# Substitutions in a helical minibinder against a bacterial multidrug transporter

This site on a bacterial multidrug transporter poses a mixed chemical problem. A tryptophan and several aliphatic side chains lie among acidic and basic residues, so a binder has to cover a greasy surface while accommodating charges that are costly to take out of water.

The target sequence, which may be one domain of the protein: MDISKKDWKLFRERLSGWQENYMEGLVKEYANFLNDDKKPASEKFWELEKRIKEDKRHPGVVMELKKSEVIWDIVRLIRLKVTTYDDLSDFSDELQNEVKRILEMSR

The starting binder, 83 residues long: SSEEADAEQVEKLRENLAEAKKAIEEGASEKKRENAMADLKTMFYLILRRRGDQDGLRALLAAVKAEDDDRVIRLVEEFLAAQ

A model of the two together, with the target as the first chain:
């Protein structure tokens, strides 16, 4: 099912804010990790590199935008805690219902 | 186009299947396995919904309700083999 032009525009408008909020959390976690004075600097450096490498695969950090994949993308963003179902309140009822059905089915 | 979206989803389904099987075979963490299976279920659902495949949807939903991940994998394998 193709989403409406309105939902597609709204998704593009909202995604950057959802990702910014997610990355703000990541940066705070990195800062806390780096401030641990009990660990050698070299261990923190290589652990940070490892964490960033892994986090770059996360949809809360990077996402390719395709209109045909928006439902898939939203479901993943919610499942991975980047956004919530309640944040979809301004989207169409059709989109909200489809996302809800998938979340219930896929857990 | 609808045909392009379907082909892209089938390709993604193959990738999701490979990741789910890899996670199971490697003994990945429960969280990693659960995420891979959730991705697999989601993509398969979207494909079946797009095609109007009611028999496929019924089979998928039954396997999901039964919490039978092996059956989900077999359903996807059979679907892909028919492509």
């Amino acid at each position: 099912m193709d989403i409406s032009k309105k939902d597609w525009k709204l998704f593009r408008e909202r995604l950057s804010g959802w990702q910014e909020n997610y990355m703000e959390g990541l940066v705070k976690e990195y800062a806390n990790f780096l401030n641990d004075d009990k660990k050698p600097a070299s261990e923190k450096f290589w652990e940070l590199e490892k964490r960033i490498k892994e986090d770059k695969r996360h949809p809360g950090v990077v996402m390719e935008l395709k209109k045909s994949e928006v439902i898939w993308d939203i479901v993943r963003l919610i499942r991975l805690k980047v956004t919530t179902y309640d944040d979809l309140s301004d989207f169409s009822d059709e989109l909200q219902n489809e996302v809800k059905r998938i979340l219930e089915m896929s857990r | 186009s609808s045909e392009e979206a379907d082909a892209e989803q089938v390709e993604k389904l193959r990738e999701n299947l490979a990741e789910a099987k890899k996670a199971i075979e490697e003994g990945a963490s429960e969280k990693k396995r659960e995420n891979a299976m959730a991705d697999l279920k989601t993509m398969f659902y979207l494909i079946l919904r797009r095609r109007g495949d009611q028999d496929g949807l019924r089979a998928l939903l039954a396997a999901v309700k039964a919490e039978d991940d092996d059956r989900v994998i077999r359903l996807v394998e059979e679907f892909l083999a028919a492509q």

All structures and binding effects here are computed, not measured. Each step makes one substitution in the parent sequence, meaning the best binder so far.

## Step 1: L to Y at position 46

Binder L46, in helix 2, rests against target W72 and I102. With tyrosine, predicted affinity falls below that of the parent sequence, so leucine stays. Y46 touches target M1 instead and the binder sits differently, suggesting that this version of the interface cannot fit the larger ring without shifting.

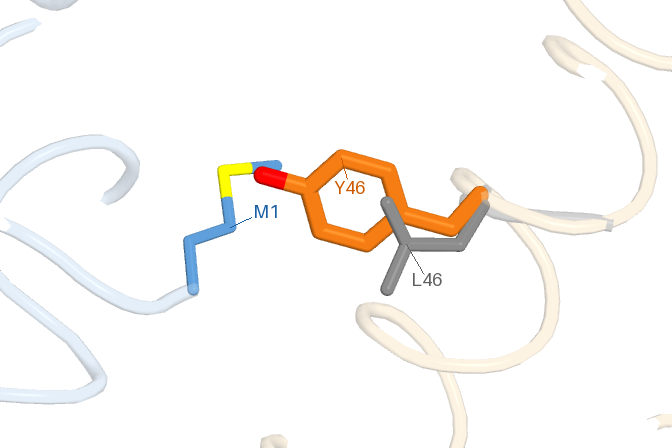
L to Y at position 46 near target M1, with the old binder overlaid on the new pose, the old side chain gray, the new one orange and the target residue blue. Dashes in these pictures mark polar contacts in a single prediction; only those that persist from model to model count as bonds in the text.

## Step 2: L to M at position 46

The same leucine, against target W72 and I102, becomes methionine. This variant is a weaker predicted binder and is dropped. Its placement is uncertain, so contacts offer no explanation, though hydrophobicity alone seems insufficient here.

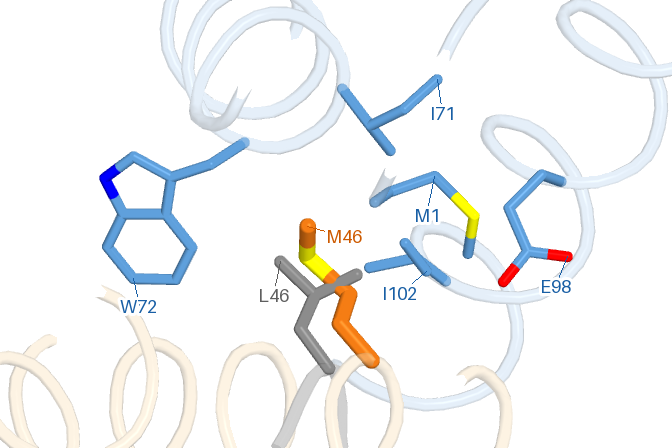
L to M at position 46, with target M1, I71, W72, E98 and I102.

## Step 3: L to P at position 46

Proline now replaces the leucine touching target W72 and I102. Per the predictions, it appears to compromise binding severely, and L46 stays. No reliable binding geometry emerges. Proline lacks a backbone amide hydrogen and probably disrupts helix 2.

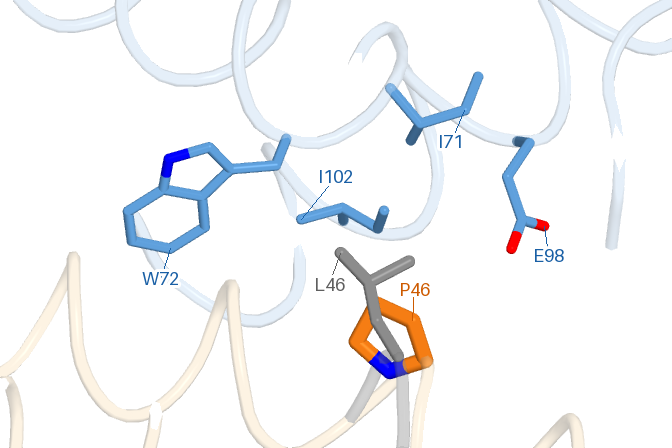
L to P at position 46, overlaid on the parent's pose, with target I71, W72, E98 and I102.

## Step 4: Y to T at position 45

Binder Y45, in helix 2, lies across target I102 and M105. With threonine, predicted affinity is greatly diminished, so tyrosine is kept. The variant cannot be placed with confidence, but threonine is plausibly too short to cover those hydrophobic side chains.

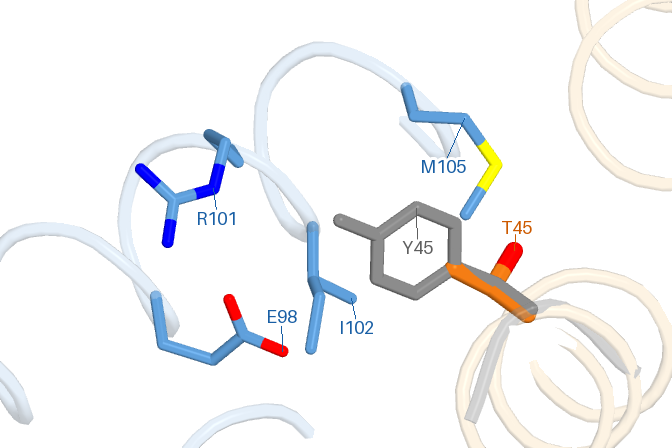
Y to T at position 45, overlaid on the parent's pose, with target E98, R101, I102 and M105.

## Step 5: D to N at position 53

Binder D53 sits in a loop and makes no consistent target contact. The asparagine variant is about the same in predicted binding and is not adopted. N53 also makes no lasting contact, so this charge probably matters little to the interface.

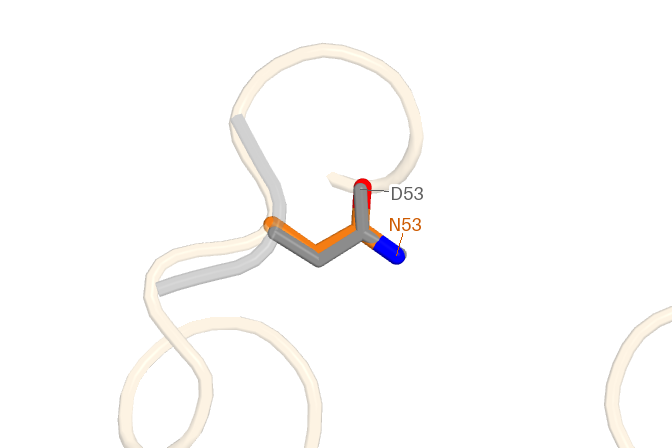
D to N at position 53, with no target residue close enough to draw.

## Step 6: R to H at position 49

Binder R49, in helix 2, forms a salt bridge with target E98 while sitting near the like charge of target R101. In the model, histidine appears to compromise binding badly and is discarded. The complex is poorly defined. Shorter and mostly neutral, histidine probably cannot maintain the ion pair.

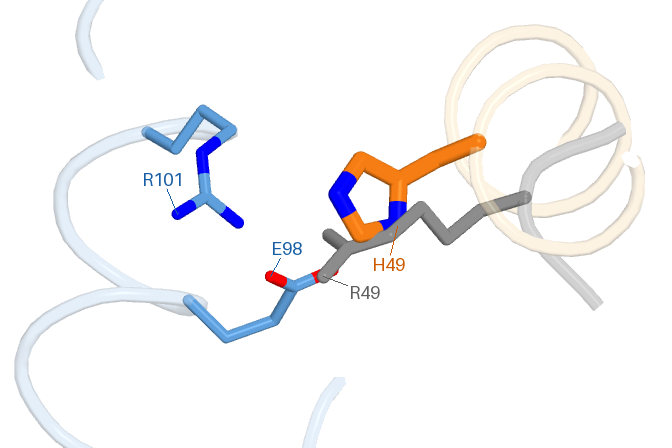
R to H at position 49, with target E98 and R101.

## Step 7: A to S at position 38

Binder A38, in helix 2, touches target R79. With serine, predicted affinity is essentially retained, and the parent sequence stands. S38 hydrogen bonds to the backbone of target S106, and binder Y45 gains contact with target E98, but binder D39 loses its salt bridge to target R76. These changes may cancel out.

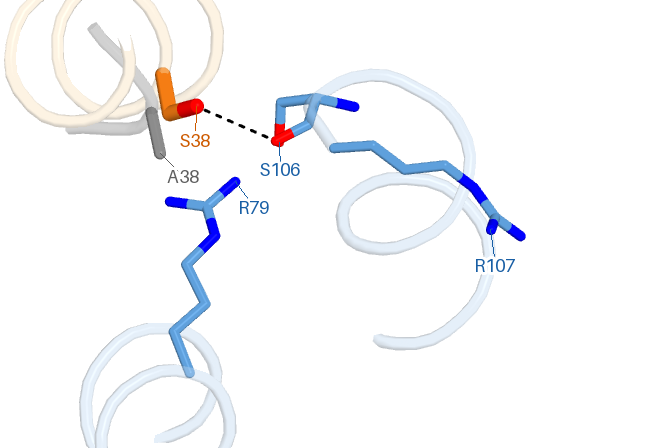
A to S at position 38, with target R79, S106 and R107.

## Step 8: D to I at position 39

Binder D39, in helix 2, lies against target W72 and pairs with target R76 and R79. The isoleucine variant is a much weaker predicted binder and is dropped. It has no dependable placement, though leaving two arginines without their acidic partner is a likely cost.

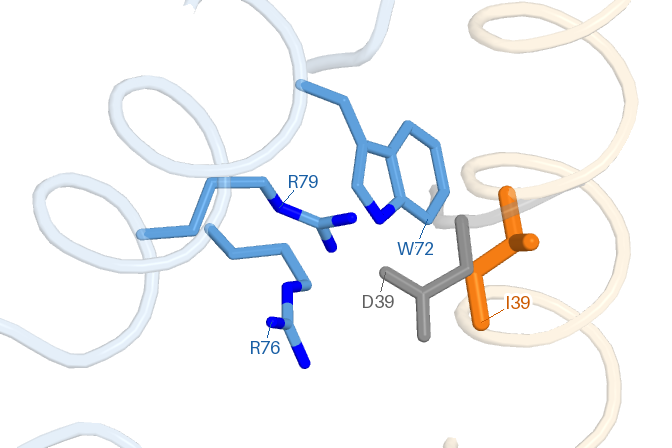
D to I at position 39, with target W72, R76 and R79.

## Step 9: L to F at position 60

Binder L60, in helix 3, has no persistent target contact. Per the calculations, phenylalanine appears to boost binding greatly, and it joins the parent sequence. F60 reaches target M105, probably extending the hydrophobic cover around that methionine.

Other contacts shift too. Binder Q9 hydrogen bonds to the backbone of target S68, the backbone of binder D39 hydrogen bonds to target W72, and binder L46 meets target E98. Binder E8 escapes the like charge of target E69, while binder K41 leaves target S106. Some of the gain may come from this resettling.

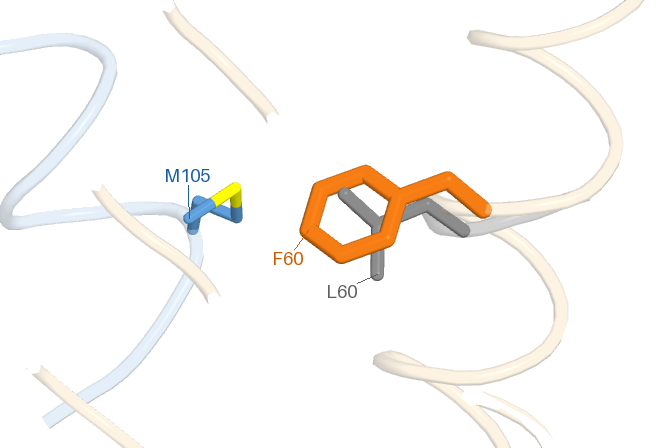
L to F at position 60, with target M105.

## Step 10: L to Y at position 46

With F60 in the binder, its L46 contacts target I71, W72, E98 and I102. Tyrosine sharply diminishes predicted affinity, so leucine remains. No trustworthy arrangement is found, and the ring may be hard to accommodate in this parent.

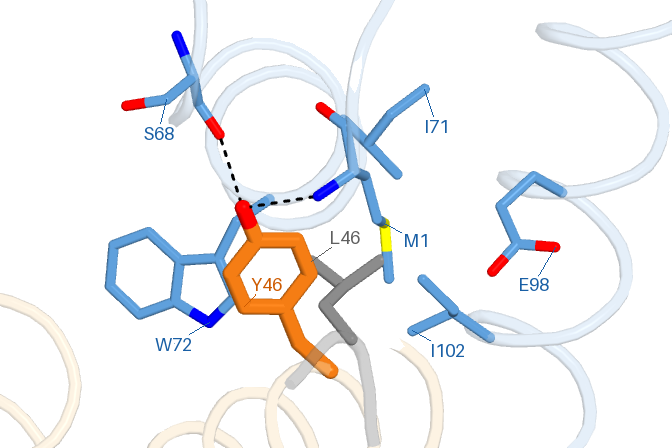
L to Y at position 46, with target M1, S68, I71, W72, E98 and I102.

## Step 11: Q to L at position 9

Binder Q9, in helix 1, hydrogen bonds to the backbone of target S68. The leucine variant is a stronger predicted binder and becomes the parent sequence. L9 nestles against target S68 and E69, and binder K12 gains packing against that glutamate. Close packing here may be worth more than a hydrogen bond that competes with water.

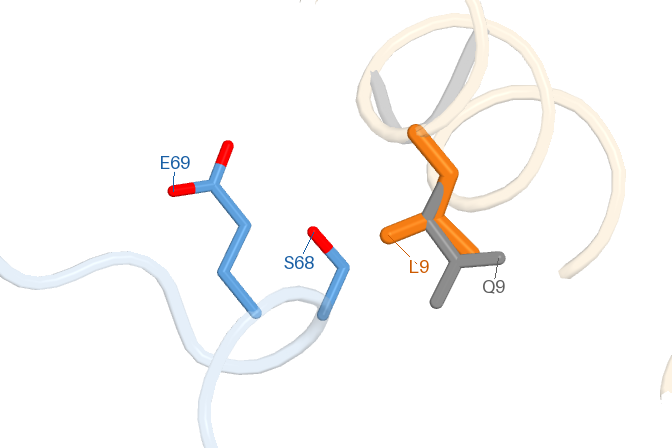
Q to L at position 9, with target S68 and E69.

## Step 12: N to L at position 16

Binder N16, in helix 1, only grazes target W72. In the predictions, leucine appears to be neutral, and it is not carried forward. L16 makes fuller contact with the tryptophan and binder R49 leans on target R101, but binder K12 loses its salt bridge to target E69. The trade may be roughly even.

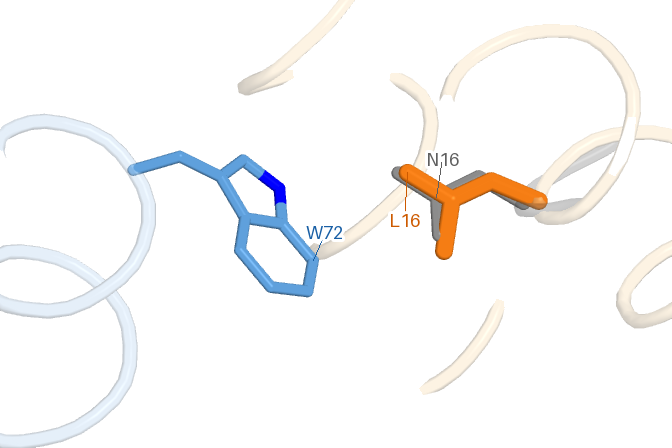
N to L at position 16, with target W72.

## Step 13: T to E at position 42

Binder T42, in helix 2, fits among target W72, V75 and I102 and hydrogen bonds to target R79. With glutamate, predicted affinity drops steeply, so threonine stays. The binding mode is unresolved. Burying a larger, charged group probably costs more than the nearby arginine can repay.

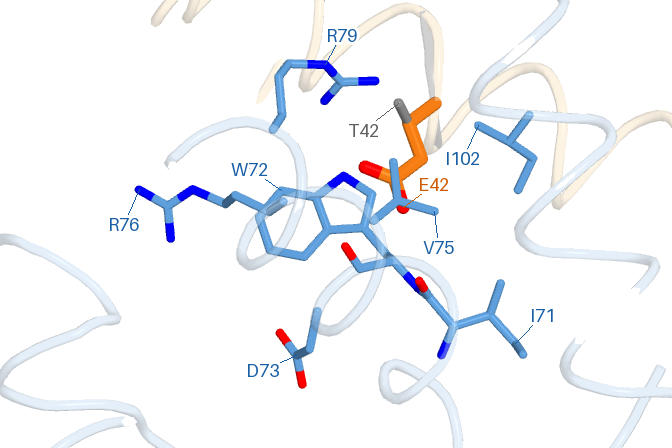
T to E at position 42, overlaid on the parent's pose, with target residues including W72, V75, R79 and I102.

## Step 14: D to L at position 39

Binder D39 pairs with target R76 and R79, and meets target W72 through packing and a backbone hydrogen bond. The leucine variant is a far weaker predicted binder and is discarded. L39 touches all three residues, but without the salt bridges or hydrogen bond. Binder E8 and L9 also lose contacts with target S68, as does binder K12 with target W72. Together with the isoleucine result, this suggests that packing cannot replace the negative charge.

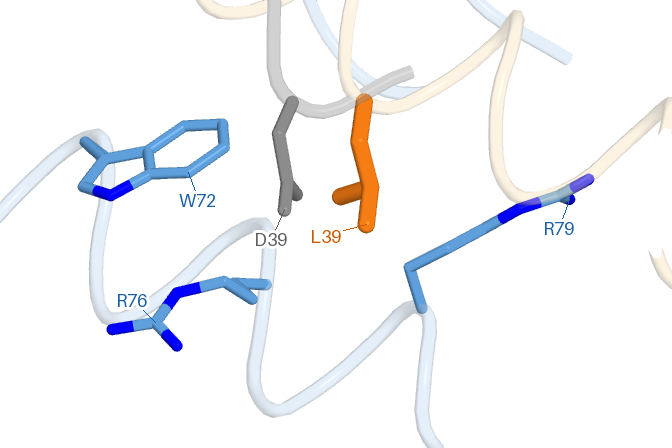
D to L at position 39, with target W72, R76 and R79.

## Step 15: L to V at position 9

Binder L9 sits against target S68 and E69. Per the model, valine appears to compromise binding heavily, so leucine is kept. V9 merely brushes target S68. Valine's shorter reach and lower helix propensity could both contribute.

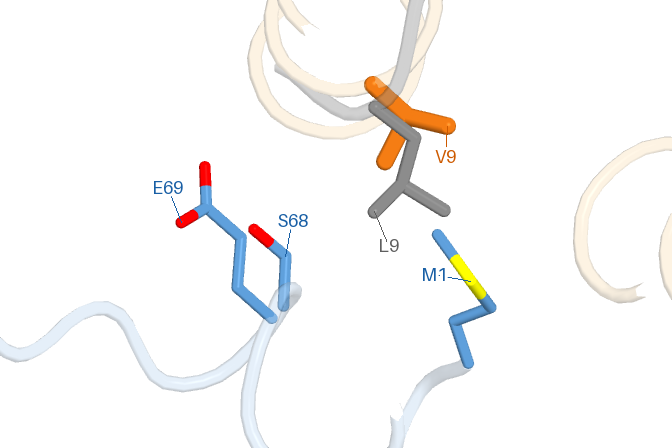
L to V at position 9, with target M1, S68 and E69.

## Step 16: R to N at position 50

Binder R50, in helix 2, forms a salt bridge with target D2. With asparagine, predicted affinity is diminished, and arginine stays. N50 touches target M1 and hydrogen bonds to its backbone, while binder K12 loses its salt bridge to target E69. The neutral contacts apparently do not make up for the lost charge pairing.

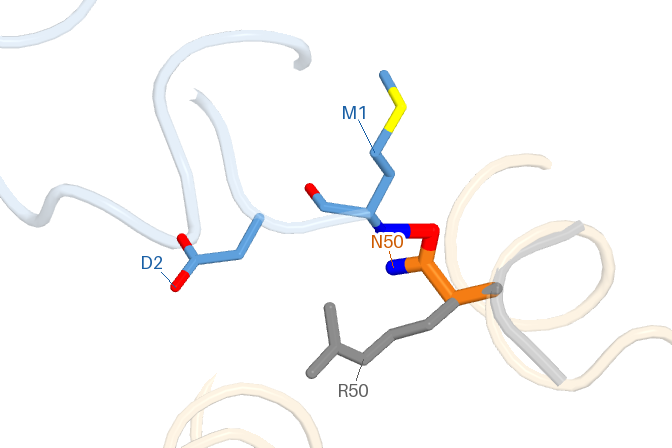
R to N at position 50, with target M1 and D2.

## Step 17: L to Y at position 46

Binder L46 contacts target I71, W72, E98 and I102 in a parent carrying L9 and F60. The tyrosine variant is a stronger predicted binder and becomes the parent sequence. Y46 lies against target I71, E98 and I102 and hydrogen bonds to the backbone of target M1.

Binder E8 gains packing with target S68 and binder N16 with target W72, while binder T42 trades packing against that tryptophan for a hydrogen bond. Binder K12 loses its salt bridge to target E69, and binder L61 leaves target M105.

Only Q to L at position 9 separates this parent from that of step 10, so L9 may seat the binder in a way that admits the ring.

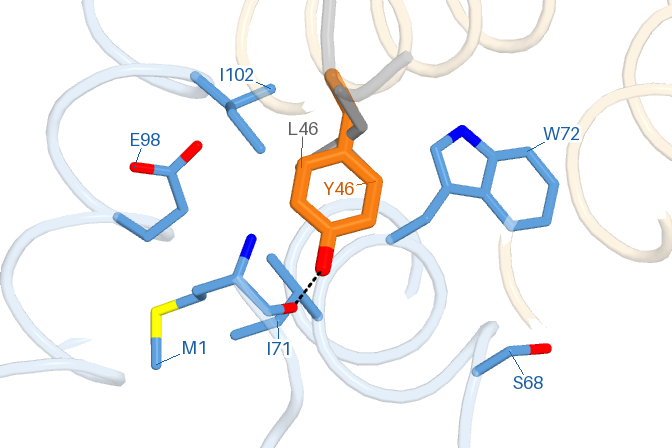
L to Y at position 46, with target M1, S68, I71, W72, E98 and I102.

## Step 18: R to Y at position 49

Binder R49 pairs with target E98 and rests against target R101, despite that residue's positive charge. Computationally, tyrosine appears to compromise binding severely, and it is rejected. The model settles on no clear geometry. As with histidine, loss of the salt bridge is a plausible cause.

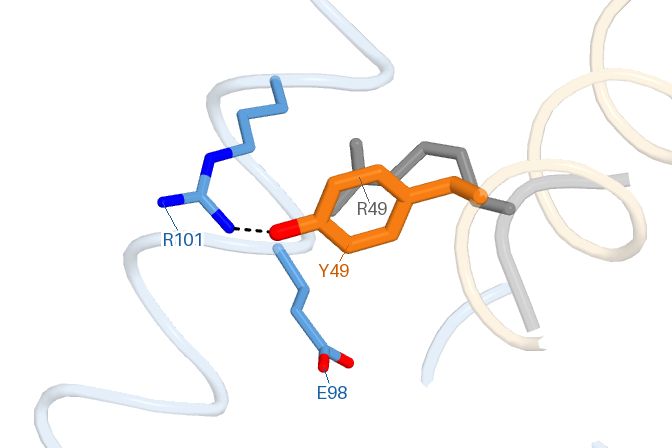
R to Y at position 49, with target E98 and R101.

## Step 19: E to W at position 19

Binder E19, in helix 1, forms a salt bridge with target R57. With tryptophan, predicted affinity is much lower, so glutamate remains. The new contacts are uncertain, but either the lost charge or the added bulk could be responsible.

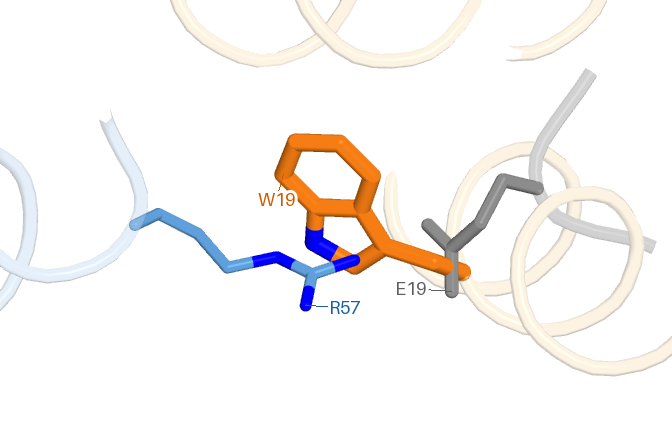
E to W at position 19, with target R57.

## What this target wants from a binder

The best design carries Q to L at position 9, L to Y at position 46 and L to F at position 60. Its interface is modelled confidently, and it is predicted to bind far better than the starting binder.

Its sequence: SSEEADAELVEKLRENLAEAKKAIEEGASEKKRENAMADLKTMFYYILRRRGDQDGLRAFLAAVKAEDDDRVIRLVEEFLAAQ

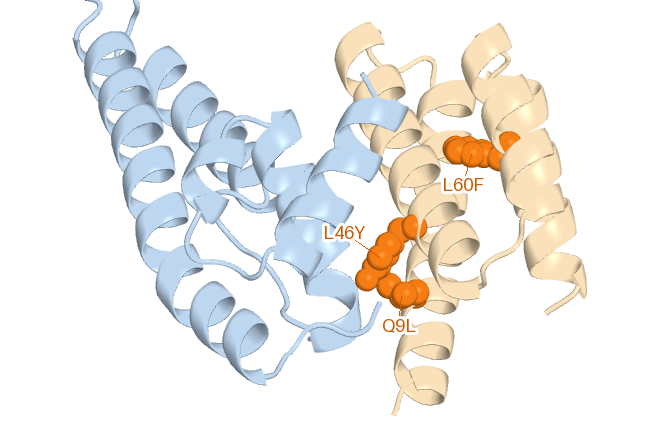
The final complex, with the target pale blue, the binder pale orange and the side chains that differ from the start as orange spheres.

The predictions favor large hydrophobic side chains over target I102 and M105. Binder Y45 covers both, and binder F60 joins V64 against the methionine. Binder T42 sits between target W72, V75 and I102, where a small, uncharged residue seems suitable. At binder position 9, beside target E69, leucine is favored over glutamine and valine. Position 46 depends on context: tyrosine beats leucine only in the parent that has both L9 and F60, so a failed substitution can be worth revisiting after other changes.

Around that core, the predictions favor complementary charges. Binder D39 faces target R76 and R79, binder E19 faces target R57, and binder R49 and R50 face target E98 and D2 respectively. They disfavor replacing these charges with neutral residues, shortening the side chains at binder positions 9 and 45, burying glutamate at 42, and putting proline into helix 2 at 46.